Side-chain changes in a minibinder against a Chitinophaga AhpC/TSA family protein

Target, an AhpC/TSA family protein from Chitinophaga: MLTKLVVYTALLNALLLPATAQQVALATVDQLEARFAGGGDTTYIVNFWATWCSPCVAELPHFEKFGEAHRGEPVKVLLVSVDARSRLRSKVVPFVKKEQLHSEVLLLNETDQQVYIDRVSPDWSGSLPATLFVNTGKQLRRLQEKEFTYDQLVTTYRSLK

Starting binder, 72 residues: QPDLQYEVNRRYNRLLRARRRGGSRREYRRLYRYFMRLFRRLGINTRFIENTDEDDEQVVEWMYDYFLRFQR

This is the structural model for those sequences.
């Protein structure tokens, strides 16, 4: 009786564990740069997107596939939304949940687009989507203003040695 | 270029005045339509900012900031 109750309670508690919910953290450019500097030989693939940007949204599945296919490699996909911070709850969080994004999602916590765009790359026009490839250990930093396919992501990553 | 930047800034300042009065939705929609025509005339690819919600404030603010960068 008591032993069966304990097993039933343990199984019930296991069934009540919340599914891993994707969280959207806020990040400044300073926090992103500190993360790159601390990353050693990790390649960061930083996708800048917005919920209102149709070509940004269209390419997100390719970044998700890339992140899954390269687990265990020294590479990290970061999905950085440039939606206004006031839209975190109304737009960004619901979008991440609906699309079931599994890569790390950040909302850019900056107010001056002219300043932060230049800090990301002085050559960035502000067009979206844009992807920043950073490896501080290899002294690599490359911004590309293009919509990526999966194969283009793989080719670009492998070219960054 | 100075004349174009003056005209764009004049329209943006009209929006800023409407925001101070607490009703800017119409001004956002006007500015969205103006920027779509302007960017197309300038040969700018507008795919990333095309939006059926023509008064989306962030899209309009992004268009203005993009224009300022385009002029640099």
């Amino acid at each position: 009786m008591l032993t069966k109750l304990v097993v039933y309670t343990a199984l019930l508690n296991a069934l009540l564990l919340p599914a891993t919910a994707q969280q959207v953290a806020l990040a400044t450019v300073d926090q992103l740069e500190a993360r790159f500097a601390g990353g050693g030989d990790t390649t960061y693939i930083v996708n800048f997107w917005a919920t209102w940007c149709s070509p940004c949204v269209a390419e997100l599945p390719h970044f998700e596939k890339f992140g899954e296919a390269h687990r265990g490699e020294p590479v990290k996909v970061l999905l950085v939304s440039v939606d206004a911070r006031s839209r975190l709850r109304s737009k960004v969080v619901p979008f991440v949940k609906k699309e079931q994004l599994h890569s790390e999602v950040l909302l850019l916590n900056e107010t001056d687009q002219q300043v932060y765009i230049d800090r990301v790359s002085p050559d960035w026009s502000g067009s979206l989507p844009a992807t920043l490839f950073v490896n501080t250990g290899k002294q690599l930093r490359r911004l590309q203003e293009k919509e990526f396919t999966y194969d283009q992501l793989v080719t670009t990553y492998r070219s960054l040695k | 270029q100075p004349d174009l930047q003056y005209e764009v800034n004049r329209r943006y300042n009209r929006l800023l005045r409407a925001r101070r009065r607490g009703g800017s939705r119409r001004e956002y929609r006007r500015l969205y339509r103006y920027f779509m025509r302007l960017f197309r005339r300038l040969g700018i690819n507008t795919r990333f900012i095309e939006n059926t919600d023509e008064d989306d404030e962030q899209v309009v603010e992004w268009m203005y900031d993009y224009f300022l960068r385009f002029q640099r």

The site on the target comprised loop residues around Trp52, Val82 to Arg87, Pro122 to Leu128 and Glu147, along with helical residues at Ser54, Pro55 and Gln113 to Asp118. The binder met it with its third helix and the loops on either side. All structures and outcomes here were computed from predicted interfaces, not measured.

The first design changed Tyr66Trp in the binder's third helix and was predicted to diminish binding sharply. Tyrosine had lain against target Ser125, Gly126 and Ser127, whereas tryptophan kept only the latter two. The larger ring may have fitted poorly against this loop of small residues.

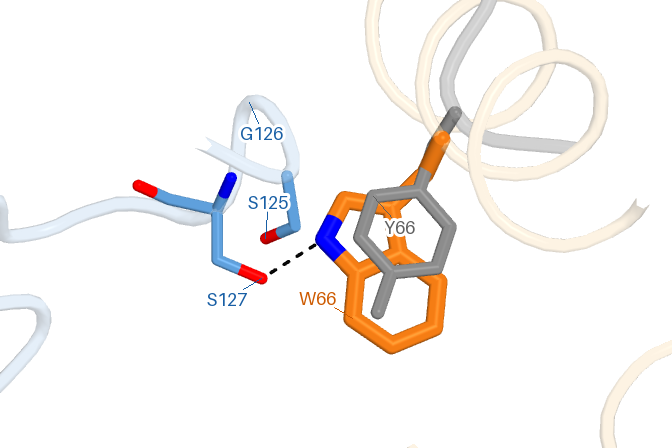
Tyr66Trp beside target Ser125, Gly126 and Ser127, with the old side chain gray, the new one orange and target residues blue. Dashes in these pictures mark polar contacts in a single prediction; a bond that most other predictions lack is treated as absent in the text.

With Glu61Met and Arg69Asn together, the modelled interface deteriorated badly. Position 61, also in the third helix, had only grazed the target. Arg69 had formed a salt bridge with target Asp118, rested on Gln114 and Ile117, and hydrogen-bonded to the backbone of Trp124 and Ser125. The short, neutral asparagine kept only the Ser125 bond, making it the likelier cause, though neither change was tried alone.

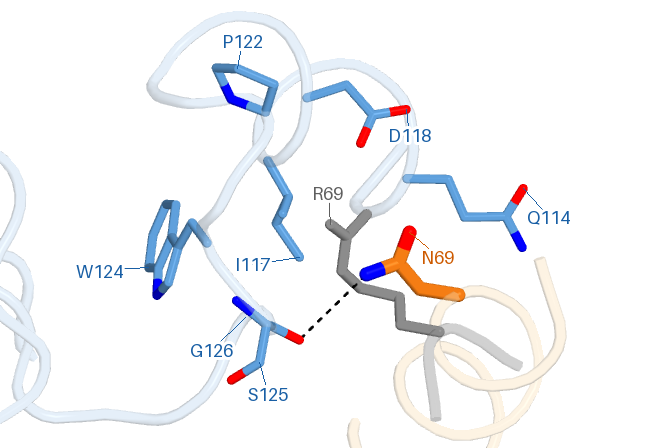
Arg69Asn with target Gln114, Ile117, Asp118, Trp124 and Ser125.

Asp65Asn, in the same helix, was predicted to boost binding and became the current lead. Asparagine retained the contact with target Gln113 and the backbone hydrogen bond with Gln114, and added another hydrogen bond to Gln114. An amide can both donate and accept hydrogen bonds, which plausibly suited these glutamines better than a carboxylate.

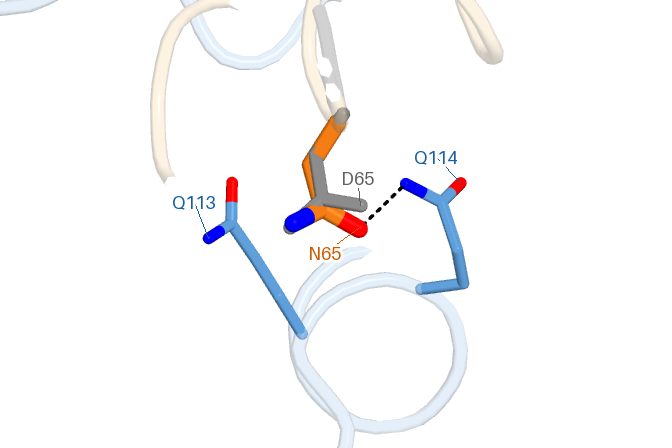
Asp65Asn with target Gln113 and Gln114.

Thr52Ala with Arg69Lys gave an expected stronger binder, and both changes passed into the current lead. The binder's new loop alanine just brushed target Trp52. Lysine preserved the salt bridge to target Asp118 but traded contacts with Gln114, Ile117 and Trp124 for Ser125 and a hydrogen bond to the Pro122 backbone. Binder Asn45, Phe48 and Trp62 gained contacts with target Ser127, Trp52 and Tyr116 respectively, while binder Glu57 lost a salt bridge to Arg87. The gain could not be assigned to either change.

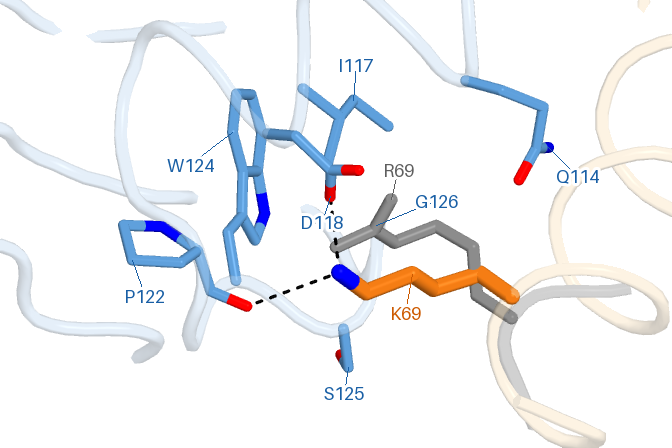
Arg69Lys with target Gln114, Asp118, Pro122, Trp124 and Ser125.

Phe48Met, in the loop before the third helix, made the design less likely to bind, by the model. Phenylalanine had touched target Trp52, Pro55, Ser127 and Leu128, and methionine reached only the last two. A flexible chain apparently covered this largely hydrophobic patch less well than a flat ring.

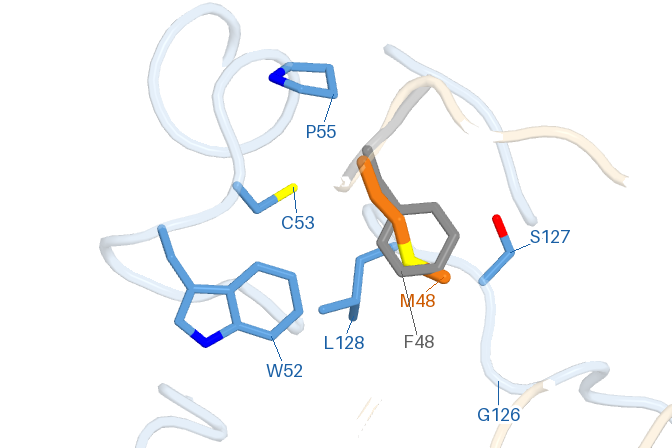
Phe48Met with target Trp52, Pro55, Ser127 and Leu128.

The design combining Phe48Gln and Leu68Trp was expected to be a much weaker binder than the current lead. Glutamine stayed against target Trp52 and Leu128 but lost Pro55 and Ser127, and binder Trp62 came away from target Val82 and Tyr116. Helix position 68 only skimmed target Gln114 with either side chain, so the polar replacement at 48 seemed the more probable cause.

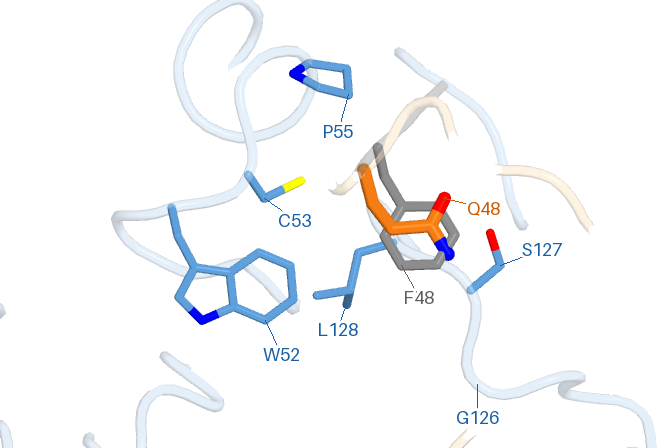
Phe48Gln with target Trp52, Pro55, Ser127 and Leu128.

Asn51Lys with Trp62Tyr left predicted binding about the same, and neither was kept. The loop lysine settled against target Ser54, which asparagine had hardly reached. In the third helix, tyrosine gave up target Tyr116 and Ile117 but held Trp52, Val82, Gln113, Leu128 and the hydrogen bond to the Gly126 backbone.

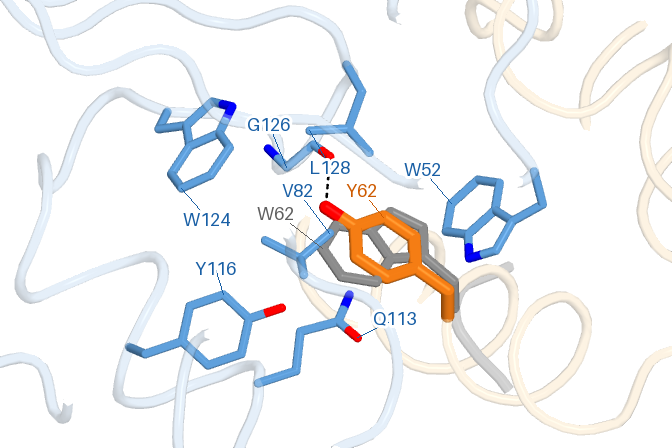
Trp62Tyr with target Trp52, Val82, Gln113, Tyr116, Gly126 and Leu128.

With Trp62Tyr alone, the modelled interface again held level, so no lysine at 51 was needed to compensate. Tyrosine made the same contacts as before, including a new backbone hydrogen bond with target Gln113. Both side chains offer an aromatic ring and a hydrogen-bond donor, which probably explained why either suited this pocket. The current lead retained tryptophan.

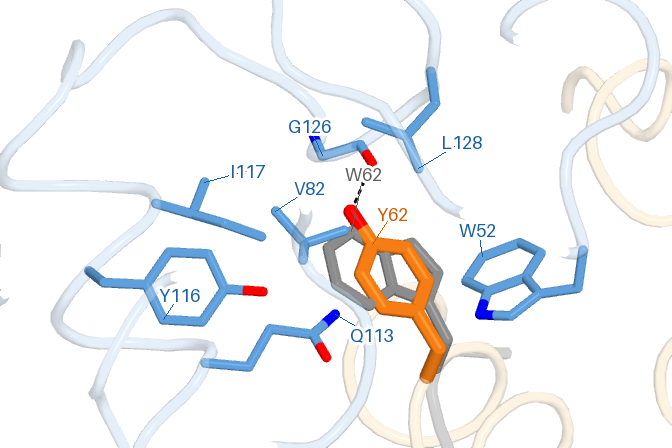
Trp62Tyr with target Trp52, Val82, Tyr116, Ile117, Gly126 and Leu128.

Gln58Arg, in the third helix, was predicted to diminish binding greatly. Glutamine had hydrogen-bonded to target Arg87 and the Ala84 backbone. Arginine lost both bonds, instead bonding to the Val82 backbone and lying against Asp83 and Ala84. Its positive side chain cannot accept a hydrogen bond from Arg87 and may have been repelled by it.

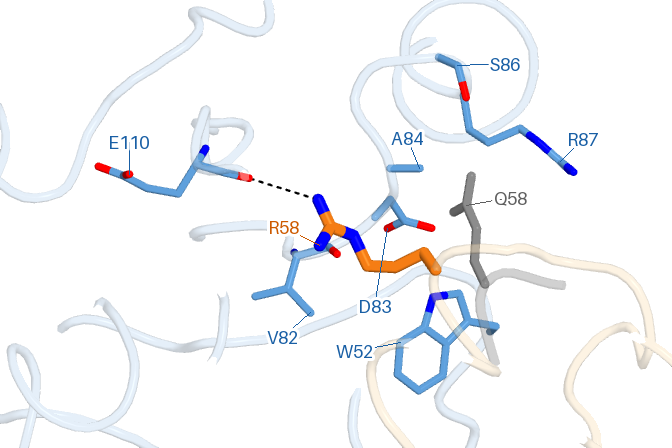
Gln58Arg with target Val82, Asp83, Ala84 and Arg87.

After Gln71Met, the design was about as likely to bind, by the model, and the current lead stood. Neither side chain at this position, late in the third helix, made steady contact with the target, so there was probably little to gain or lose.

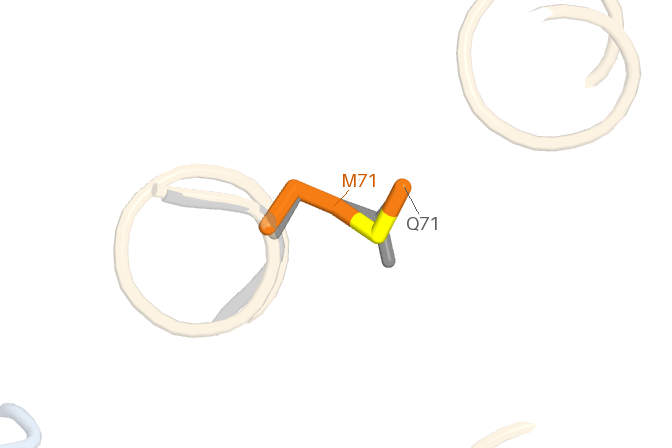
Gln71Met, with no target residue near enough to be drawn.

When Gln58Glu was paired with Trp62Arg, the modelled interface deteriorated severely. The binder shifted on the target, and its Glu58 touched only Ala84. Arg62 still met target Trp52 and hydrogen-bonded to Tyr116 and the Gly126 backbone, but lost Val82, Gln113, Ile117 and Leu128. Putting a charge in place of the ring in this mostly hydrophobic pocket may have unseated the helix, although the two changes were not separated.

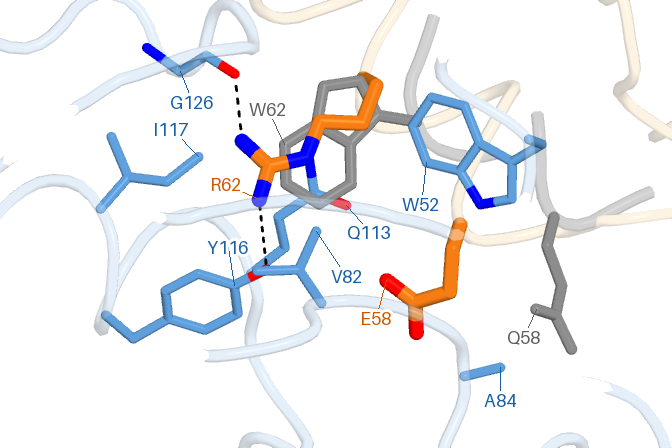
Trp62Arg and Gln58Glu with target Trp52, Val82, Ala84, Tyr116 and Gly126.

Asn51Lys by itself made no real difference to predicted binding and was set aside. The longer side chain again reached target Ser54, but contact with one small polar residue seemed to be worth little.

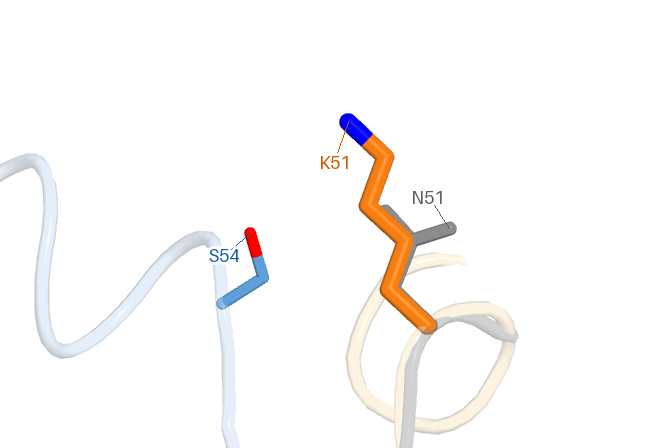
Asn51Lys beside target Ser54.

Phe48Trp, together with the reversal Asn65Asp, produced an expected weaker binder. Tryptophan kept target Trp52, Ser127 and Leu128 but missed Pro55, and binder Trp62 lost Leu128. Aspartate still hydrogen-bonded to target Gln114 but lost Gln113 and the backbone bond. Since aspartate had already fared less well than asparagine, the larger ring could not be blamed with any certainty.

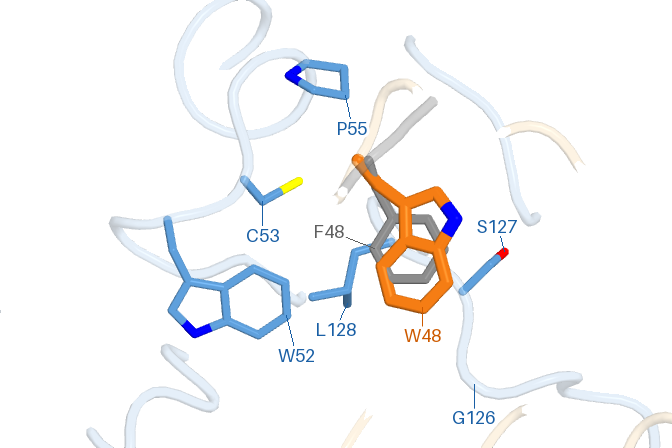
Phe48Trp with target Trp52, Pro55, Ser127 and Leu128.

Arg47Lys, in the binder's loop, left the modelled interface rated much as before and was not adopted. Arginine had rested on target Pro55 and formed a salt bridge with Glu147. Lysine lost the bridge and only grazed Pro55, while binder Leu68 gained contact with target Gln114. That salt bridge therefore appeared dispensable.

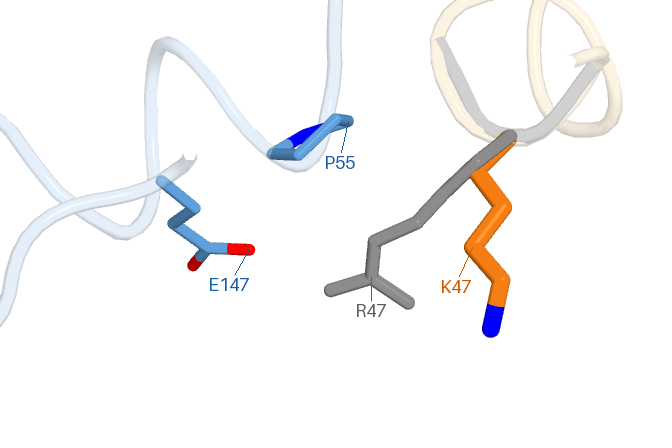
Arg47Lys with target Pro55 and Glu147.

The design carrying Asp3Glu and Asn51Lys was expected to bind about as well as the current lead, which stayed in place. Position 3, in the binder's first helix, had no steady contact with the target before or after, and the lysine once more lay against target Ser54.

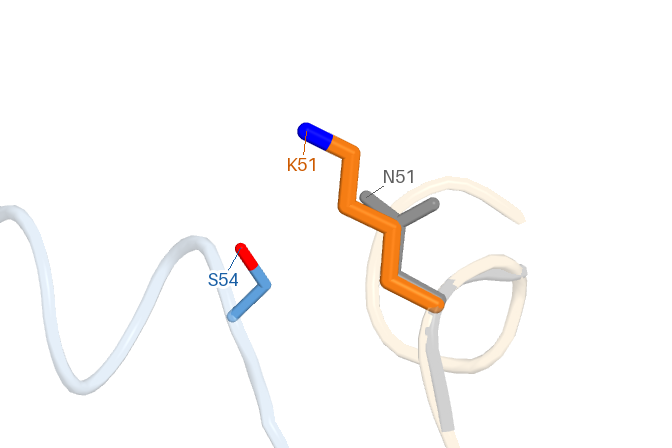
Asn51Lys next to target Ser54.

Phe48Gln with Gln58Ala was far less likely to bind, by the model. Gln48 hydrogen-bonded to target Ser127 and the Leu128 backbone but left Trp52 and Pro55. Ala58 kept contact with target Ala84 and gained a backbone bond with Gln113, yet lost glutamine's bonds to Ala84 and Arg87. Binder Trp62 also lost target Val82 and Tyr116. The new polar contacts apparently did not make up for these losses, and either change could have been responsible.

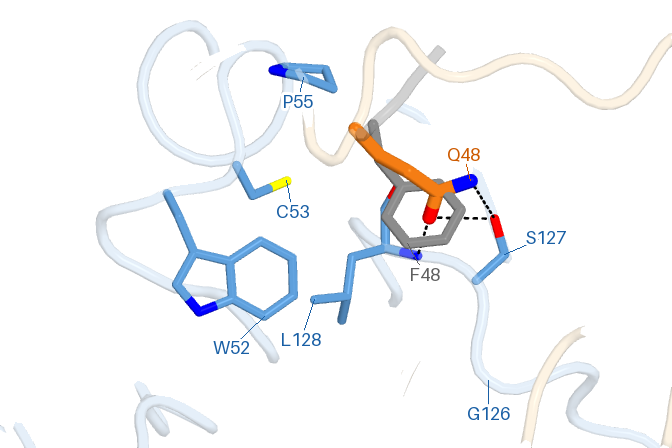
Phe48Gln with target Trp52, Pro55, Ser127 and Leu128.

Gln58Glu with the reversal Lys69Arg left predicted binding essentially unchanged and was not carried forward. Glutamate kept the bond to the target's Ala84 backbone, hydrogen-bonded to Trp52 and formed a salt bridge with Arg87, though it sat near the like-charged Asp83. Arginine held target Asp118 and returned to Gln114, Ile117 and Trp124. The changes may have offset each other, but the result suggested that Trp62Arg had driven the earlier loss involving Glu58.

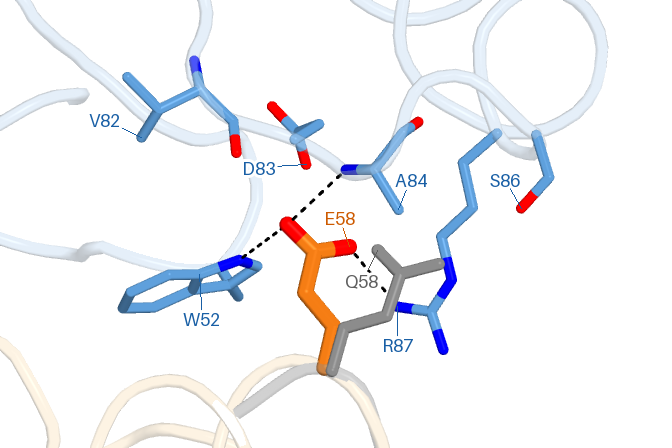
Gln58Glu with target Trp52, Asp83, Ala84 and Arg87.

The best design overall carried Thr52Ala, Asp65Asn and Arg69Lys. It had a confidently modelled interface and was expected to be a much stronger binder than the starting sequence.

Final binder: QPDLQYEVNRRYNRLLRARRRGGSRREYRRLYRYFMRLFRRLGINTRFIENADEDDEQVVEWMYNYFLKFQR

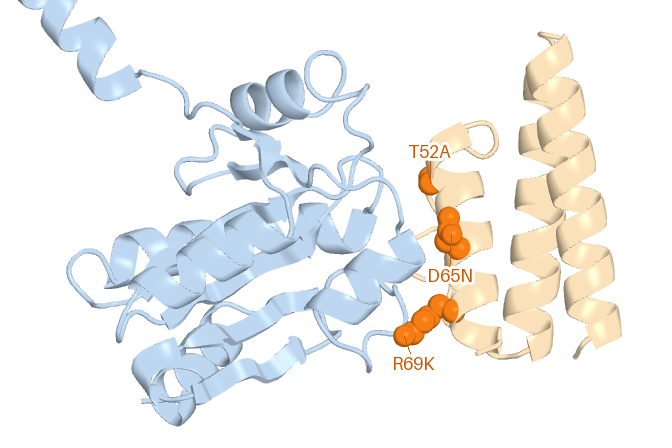
The whole final complex, with the target pale blue, the binder pale orange and side chains that differ from the start as orange spheres.

For this target, the predictions favored aromatic side chains at three binder positions: phenylalanine at 48 over target Trp52, Pro55 and Leu128, tryptophan or tyrosine at 62 among Trp52, Val82 and Leu128, and tyrosine at 66 along Ser125 to Ser127. Around these, they favored a hydrogen-bond acceptor at 58 facing target Arg87 (glutamine, or possibly glutamate), asparagine at 65 beside Gln114, and a long positive side chain at 69 reaching Asp118. Binder Val59 on target Trp52, and the salt bridges from binder Asp56 and Arg72 to target Arg87 and Asp118, were present in the final model but went untested. Positions 3, 47, 51 and 71 tolerated the replacements tried.

The predictions argued most directly against methionine at 48, arginine at 58, aspartate at 65 and tryptophan at 66. On the less certain evidence of paired changes, they also disfavored glutamine at 48, arginine at 62 and a short neutral side chain at 69.